A phenylalanine lies among methionines and valines on the strands of a PqqD family protein from Emticicia, offering a flat, nonpolar surface to a partner. This protein is the target, and the binder is a helical miniprotein of 81 residues. Every structure and outcome described here is a model's prediction, untested by experiment.

Target sequence: MVFYYIRAIFADLKQYIFTVQTSTFTIENLQTKVNRNDEAFMVSGLGDEAVMMNLATGDFLGLNPVAADIWELTAQQVTIEYLIEQLLEKYDIDAEVCTTETLAYLQEMQKENMLIIAG

Starting binder sequence: DLSPEELERKIDKLMKVIKRRFKDAGVEVSEENLERLRRKLTKFFKKHPKNAEKKMAIVVELIDNLIEQIKRKLKDADDDD

The predicted pose of the binder on its target:
């Protein structure tokens, strides 16, 4: 019996020093590239939604359909512009609204350590 | 729409299933860690009450995957060369 692995899953989150990204999710940075942080999460789909477990904290997270789409689209490194284009094709909404909402989703997902920003 | 009592009952049932999965796999989990898990699941289902039963099944699936990862890491540690 190895308590270390059980404890690691439910361990208190240590002081999380998050590398401040040199870019932010803004309309001026749509060429910024991002991919999902696969190794930090276990994920299972439920229809167009998903349920995730954060392996570092033990927290469970729910992804609504838009966040789940972003999670799928970021399986490979892509630009924010590409994400917006794909979401515009799927959702019948105004382009400015889609841009604003996509940027907000990306900021929330980064707060949860779900994204890696490459450039 | 779940009342607080209905949610607590569903969480009790879910925790029994999870505890059984750890036991059947031979993975010991302290009562302290089971209580932490209960609190995290309660927080999650309060925030995401829609489709709770289906989401509880997914939670069990994720726990099973976690158990398999734990067993693999224990086996790797024993096979340390």
């Amino acid at each position: 019996m190895v308590f270390y692995y059980i404890r690691a899953i439910f361990a208190d989150l240590k002081q999380y020093i998050f590398t401040v990204q040199t870019s932010t999710f803004t309309i001026e940075n749509l060429q910024t590239k991002v991919n999902r942080n696969d190794e930090a999460f276990m994920v299972s789909g439920l229809g167009d939604e998903a349920v995730m477990m954060n392996l570092a904290t033990g927290d469970f997270l729910g992804l609504n359909p838009v966040a789940a789409d972003i999670w799928e689209l970021t399986a490979q490194q892509v630009t924010i512009e590409y994400l917006i284009e794909q979401l515009l094709e799927k959702y019948d909404i105004d382009a400015e609204v889609c841009t604003t909402e996509t940027l907000a989703y990306l900021q929330e997902m980064q707060k949860e350590n779900m994204l890696i920003i490459a450039g | 729409d779940l009342s607080p009592e209905e949610l607590e009952r569903k969480i009790d049932k879910l925790m029994k299933v999870i505890k059984r999965r750890f036991k059947d796999a031979g993975v010991e989990v302290s009562e302290e860690n089971l209580e932490r898990l209960r609190r995290k699941l309660t927080k999650f289902f309060k925030k995401h009450p829609k489709n709770a039963e289906k989401k509880m099944a997914i939670v069990v699936e994720l726990i099973d995957n976690l158990i398999e990862q734990i067993k693999r890491k224990l086996k790797d540690a024993d096979d340390d060369d």

That phenylalanine is target Phe60. At the start it is covered by Leu37, Leu41 and Phe44 from the binder's second helix and by Val59 and Leu62 from its third. Each step makes substitutions in the best binder so far, called the current lead, and is judged against it.

Step 1 changes Lys40 to Tyr and Ile58 to Glu, leaving predicted binding about the same. On the second helix, Lys40 hydrogen-bonds to the backbone of target Thr57, rests against Gly58 and forms a salt bridge with Asp59. The variant docks differently: Tyr40 hydrogen-bonds to target Glu49 and meets Val51 and Gly62, while position 58, on the third helix, loses target Val51. The starting design remains the current lead.

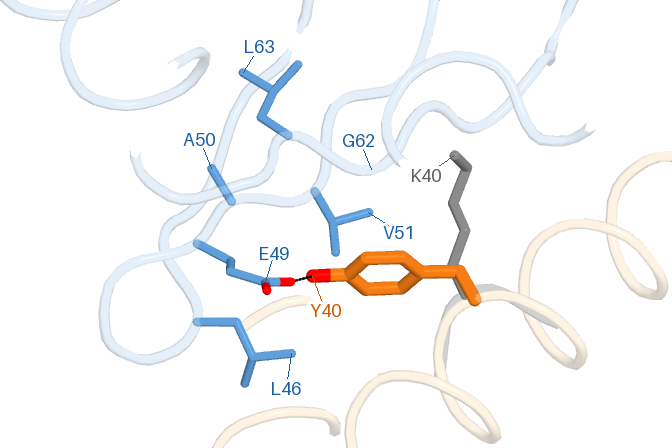
Lys40 to Tyr near target Glu49, Val51 and Gly62, with the old binder overlaid on the new pose, the old side chain gray, the new one orange and target residues blue. In every panel, a dashed line is a polar contact in that particular model; the description keeps to bonds found in a majority of the models.

Step 2, Arg36 to Leu with His48 to Asn, gives a better predicted binder. Position 36, on the second helix, gives up a hydrogen bond to the backbone of target Phe10, and loop residue 48 now only grazes target Gly62. These reduced contacts do not explain the gain. Both substitutions are carried forward.

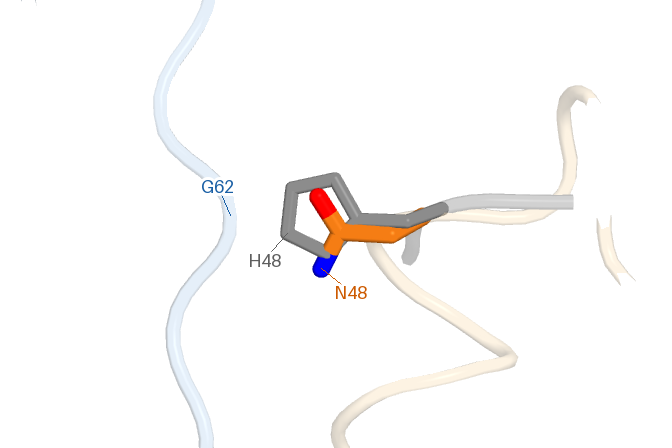
His48 to Asn beside target Gly62.

In step 3, Phe44 to Met and Leu62 to Tyr are predicted to diminish binding greatly. Phe44 covers target Val51, Phe60 and Leu61, while Leu62 sits among target Met42, Val43, Val51, Met52, Met53 and Phe60. The variant cannot be placed reliably. Losing a ring at 44 or burying a hydroxyl at 62 could be responsible.

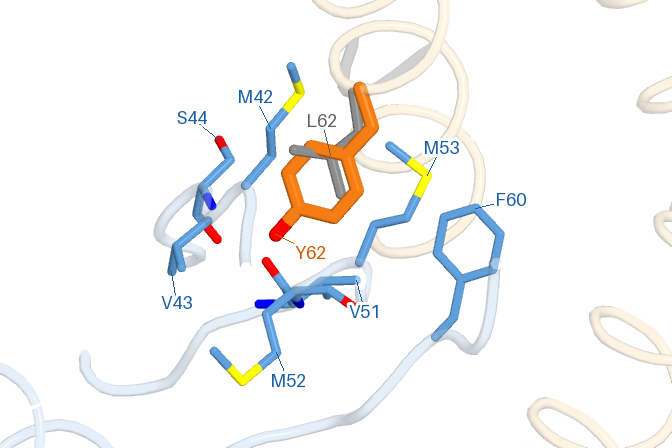
Leu62 to Tyr, overlaid on the earlier pose, among target Met42, Val51, Met53 and Phe60.

Step 4 changes Lys40 to Leu, and the predicted effect is strongly negative. Leucine still touches target Gly58 in a shifted pose, but it can form neither the hydrogen bond to Thr57 nor the salt bridge to Asp59. Lysine's charged tip thus appears to anchor this docking arrangement; the tyrosine of step 1 is tolerated in a different one.

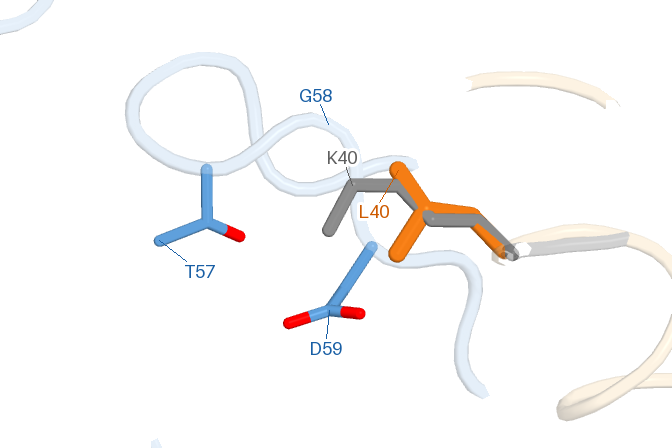
Lys40 to Leu beside target Thr57, Gly58 and Asp59.

With Lys54 to Ile and Ile58 to Val, step 5 underperforms in silico. Both third-helix positions keep their partners, target Leu46 for 54 and Leu46 and Val51 for 58. The pose shifts, however: binder Lys55 loses target Val51, and binder Leu62 trades target Met53 for Ser44. The cost may lie in this neighboring packing.

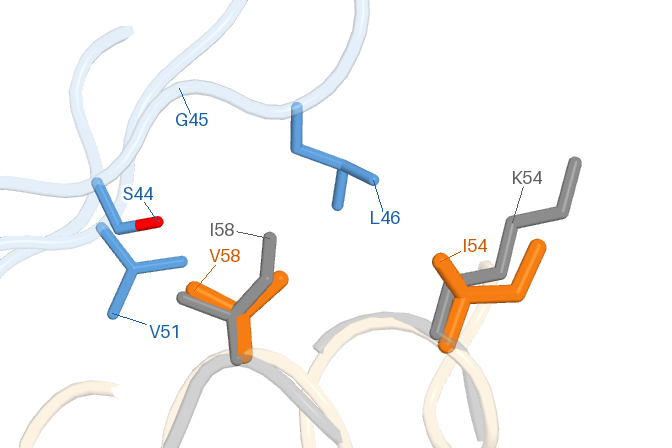
Lys54 to Ile and Ile58 to Val near target Ser44, Leu46 and Val51.

Val59 to Phe, in step 6, makes a much poorer predicted binder. Valine lies against target Phe60, and the variant has no dependable pose. Probably the space is too tight for an aromatic ring.

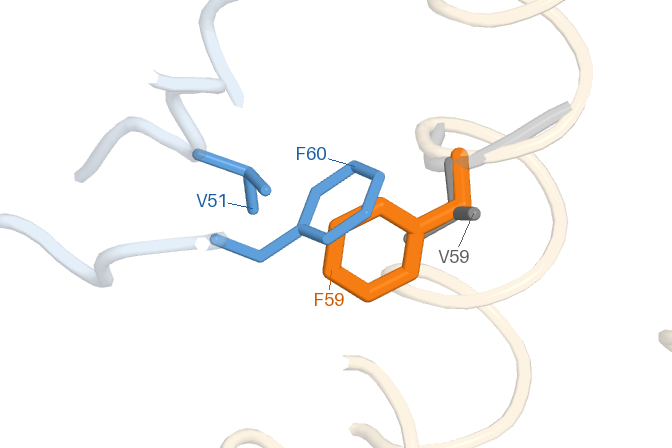
Val59 to Phe, overlaid on the earlier pose, beside target Val51 and Phe60.

Step 7 combines Glu28 to Pro with Leu36 to Glu and is predicted to boost binding. Neither old side chain has a stable target contact. Now Pro28, in a loop, rests on target Val2, and Glu36 forms a salt bridge with target Arg7. The pose shifts, and binder Ile70 meets target Tyr5. Any of these contacts near the target's amino terminus may contribute, and the variant becomes the current lead.

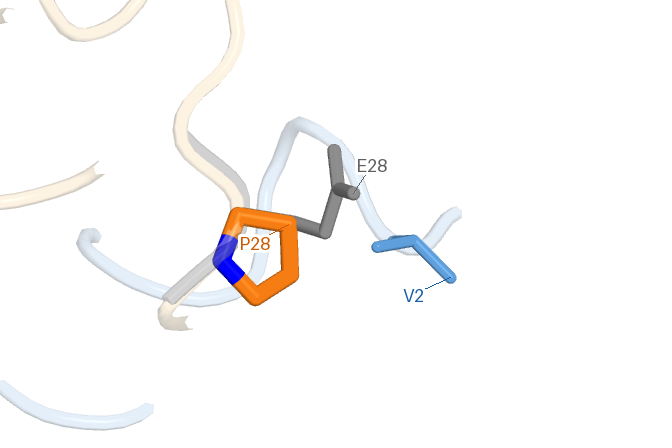
Glu28 to Pro beside target Val2.

Step 8, Lys55 to Glu with Leu62 to Ile, underperforms by a wide margin in silico. Lys55, on the third helix, forms a salt bridge with target Glu49, so glutamate turns an attraction into a likely repulsion. Ile62, branched close to the backbone, loses target Val43 and Met52 while gaining Ser44 in a shifted pose. Either substitution could account for the decline.

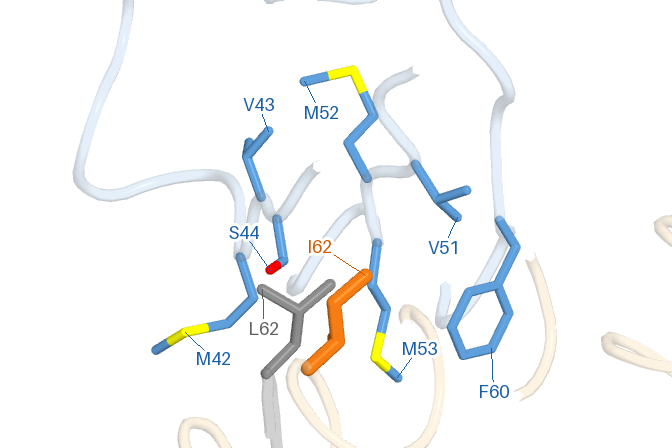
Leu62 to Ile among target Met42, Val43, Val51, Met52 and Phe60.

In step 9, Gln69 to Gly is neutral for predicted binding and is not kept. Removing this third-helix side chain removes its contact with target Met42, which therefore seems dispensable.

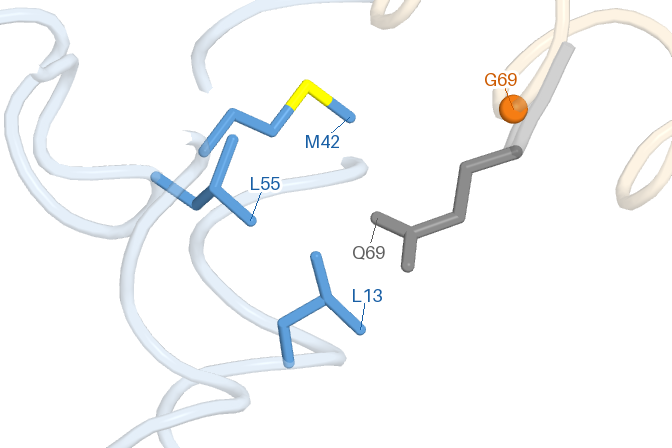
Gln69 to Gly near target Leu13, Met42 and Leu55.

Step 10 changes Glu36 to Asp and Lys54 to Arg with little predicted effect, so the current lead stands. Arginine lies on target Leu46 as lysine does. The shorter aspartate loses target Arg7 as the pose shifts, suggesting that this salt bridge is not essential.

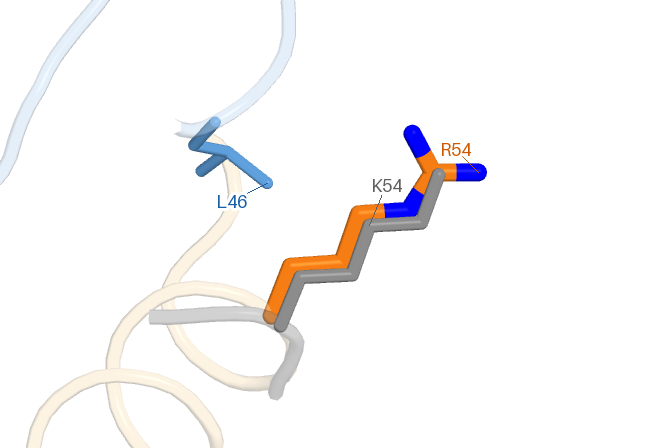
Lys54 to Arg against target Leu46.

Pro28 to Asp, in step 11, performs on a par with the current lead in silico and is set aside. Aspartate leaves target Val2 and merely brushes Ile6, and binder Ile70 loses target Tyr5. These contacts, too, appear to count for little.

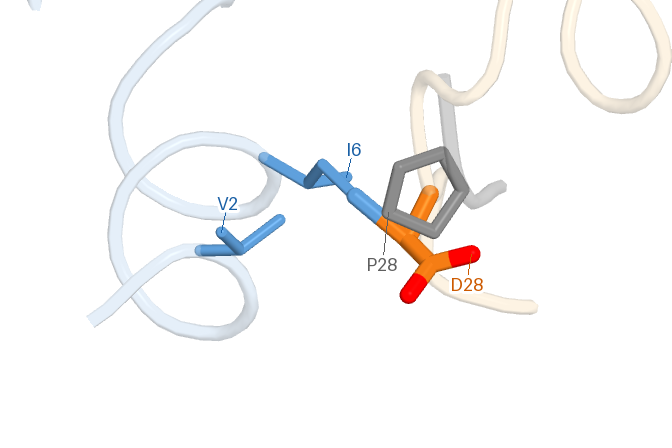
Pro28 to Asp near target Val2 and Ile6.

Step 12 pairs Asn48 to Ser with Ile63 to Thr, and the predicted effect is negative. Only glancing contacts disappear, those of Asn48 with target Gly62 and of Ile63 with target Met53 and Phe60. They hardly explain the result, although a polar threonine might weaken the third helix's own packing.

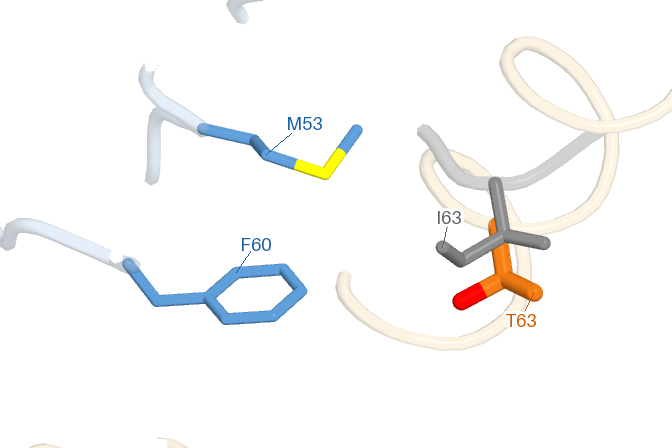
Ile63 to Thr near target Met53 and Phe60.

In step 13, Lys40 to Leu and Asn51 to Asp yield a far poorer predicted binder. No trustworthy pose emerges. Binder Asn51, in a loop, only skims target Leu46, whereas Lys40 holds target Thr57 and Asp59. Step 4 suggests that the leucine is enough to cause the drop.

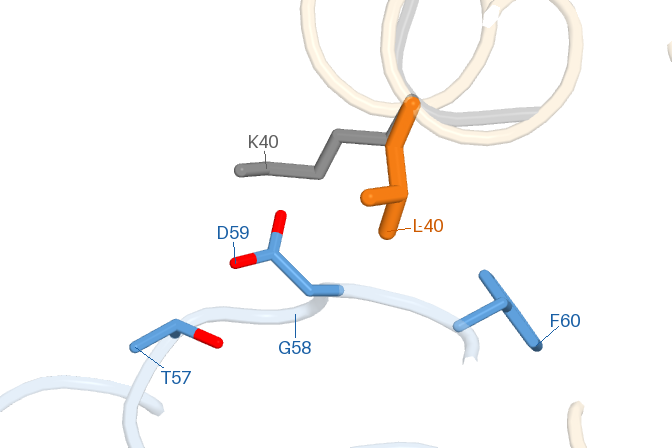
Lys40 to Leu, overlaid on the earlier pose, beside target Thr57 through Phe60.

Step 14, Asn33 to Gln with Ile70 to Trp, leaves predicted binding essentially unchanged and is not retained. Position 33, on the second helix, stays at the fringe of the interface. On the third helix, position 70 exchanges target Tyr5 and Ile9 for Val2, so this edge seems to accommodate extra bulk.

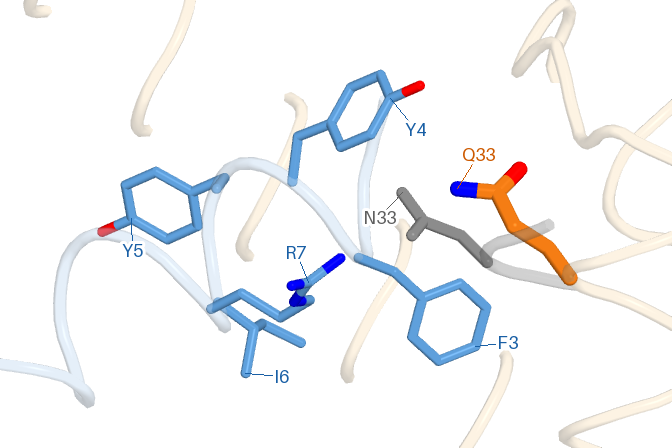
Asn33 to Gln near target Phe3 through Arg7.

Step 15 changes Val29 to Ile, and the predicted effect is negligible. This loop position loses target Ile6, while binder Leu66 and Ile70 lose target Met42 and Tyr5, respectively. These contacts appear to be minor, and the current lead keeps its valine.

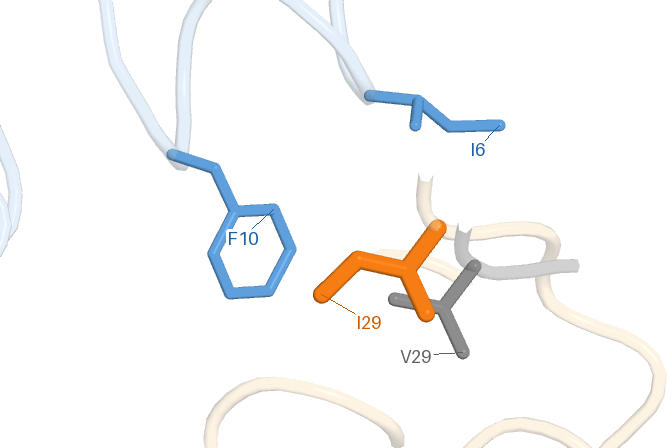
Val29 to Ile near target Ile6 and Phe10.

Asn48 to His and Gln69 to Tyr, in step 16, are predicted to diminish binding. Histidine again rests on target Gly62, and tyrosine reaches target Ile9 as well as Met42, while binder Leu66 loses Met42. Added contact evidently need not help. As in step 2, the design with His48 fares worse, but neither step isolates it.

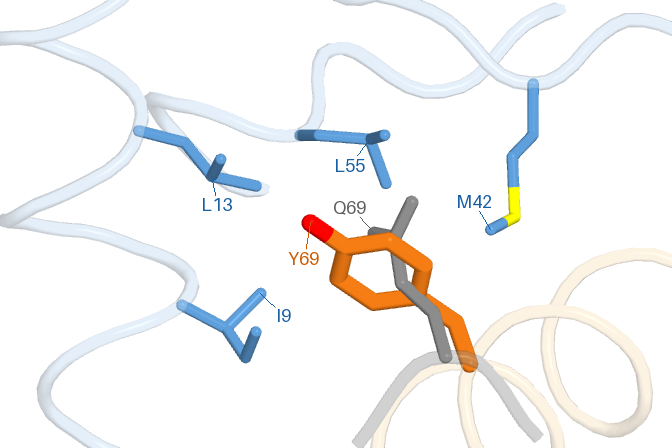
Gln69 to Tyr near target Ile9, Leu13, Met42 and Leu55.

In step 17, Asn33 to Phe and Ile70 to Glu roughly match the current lead in silico and are not adopted. Phe33 gains nonpolar contact with target Ile6 and Phe10, while Glu70 keeps target Tyr5 but loses Ile9. The effects may cancel, or both may be small.

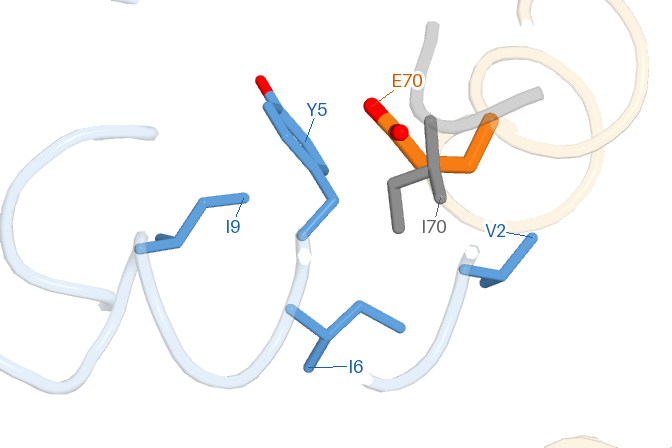
Ile70 to Glu near target Val2, Tyr5, Ile6 and Ile9.

Step 18, Ile58 to Phe, produces a poorer predicted binder. The ring keeps target Val51 and reaches Ser44, Gly45 and Glu49, but leaves Leu46. Binder Lys54 and Lys55 also lose target Leu46, and binder Leu62 loses target Met53. New contacts elsewhere apparently fail to repay this lost nonpolar packing.

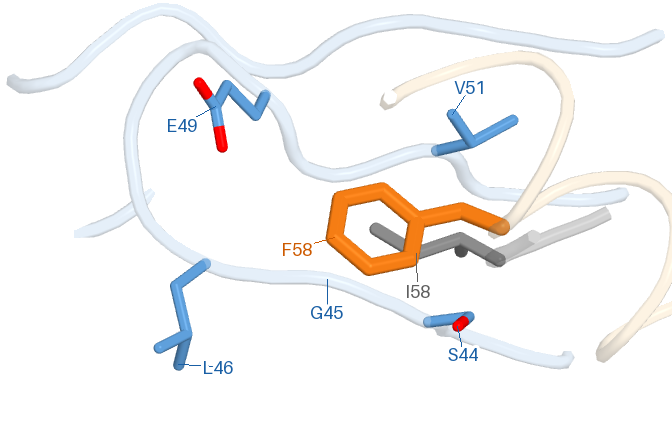
Ile58 to Phe among target Ser44, Gly45, Leu46, Glu49 and Val51.

Step 19 changes Leu62 to Phe, and the variant outperforms the current lead in silico. Phenylalanine keeps all of leucine's partners and adds target Ser44, which binder Ile58 now also touches. Binder Glu61 loses its hydrogen bond to that serine, and binder Leu66 leaves target Met42 and Met53. The ring probably fills the nonpolar patch well enough to outweigh these losses, and it lacks the hydroxyl introduced in step 3. The substitution is kept.

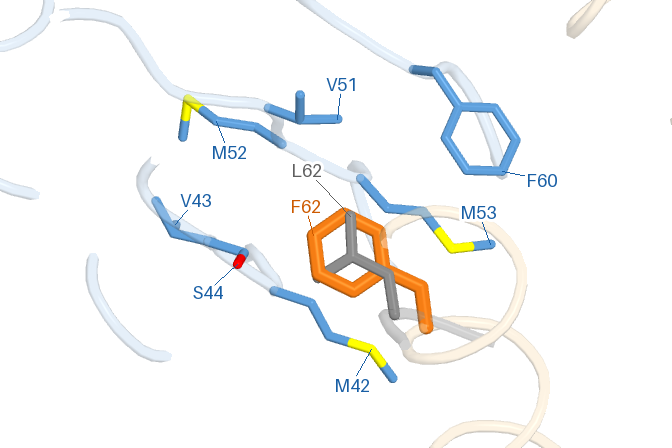
Leu62 to Phe among target Met42, Val43, Ser44, Val51, Met52, Met53 and Phe60.

The best design is that of step 19, a far better predicted binder than the start, with a confidently modelled interface. It carries Glu28 to Pro, Arg36 to Glu, His48 to Asn and Leu62 to Phe.

Final binder sequence: DLSPEELERKIDKLMKVIKRRFKDAGVPVSEENLEELRRKLTKFFKKNPKNAEKKMAIVVEFIDNLIEQIKRKLKDADDDD

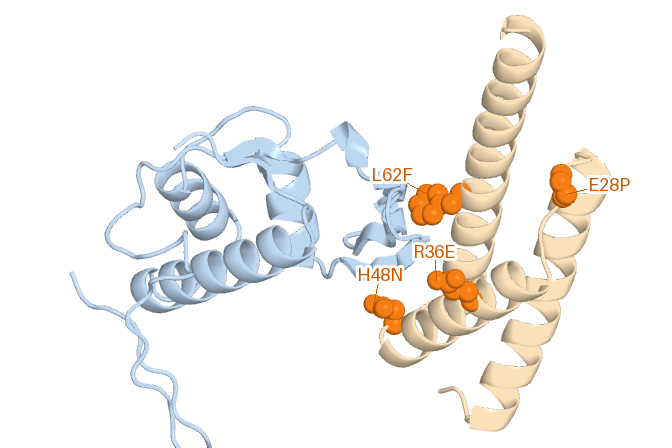
The whole final complex, with the target pale blue, the binder pale orange and side chains that differ from the start as orange spheres.

For this target, the predictions favor a closely fitted nonpolar center over target Val51, Met53 and Phe60. The binder supplies it with leucines at 37 and 41, phenylalanines at 44 and 62, isoleucine at 58 and a small valine at 59. Size must suit the position: phenylalanine helps at 62 but is disfavored at 58 and strongly so at 59. Around this center, the predictions favor binder Lys40 facing target Thr57 and Asp59 and, less certainly, binder Lys55 facing target Glu49.

They argue against leucine at 40 and, on the evidence of paired substitutions only, against methionine at 44, histidine at 48, glutamate at 55, tyrosine or isoleucine at 62 and threonine at 63. Binder positions 28, 29, 33, 36 and 70, which face the target's amino-terminal segment, appear to allow more freedom.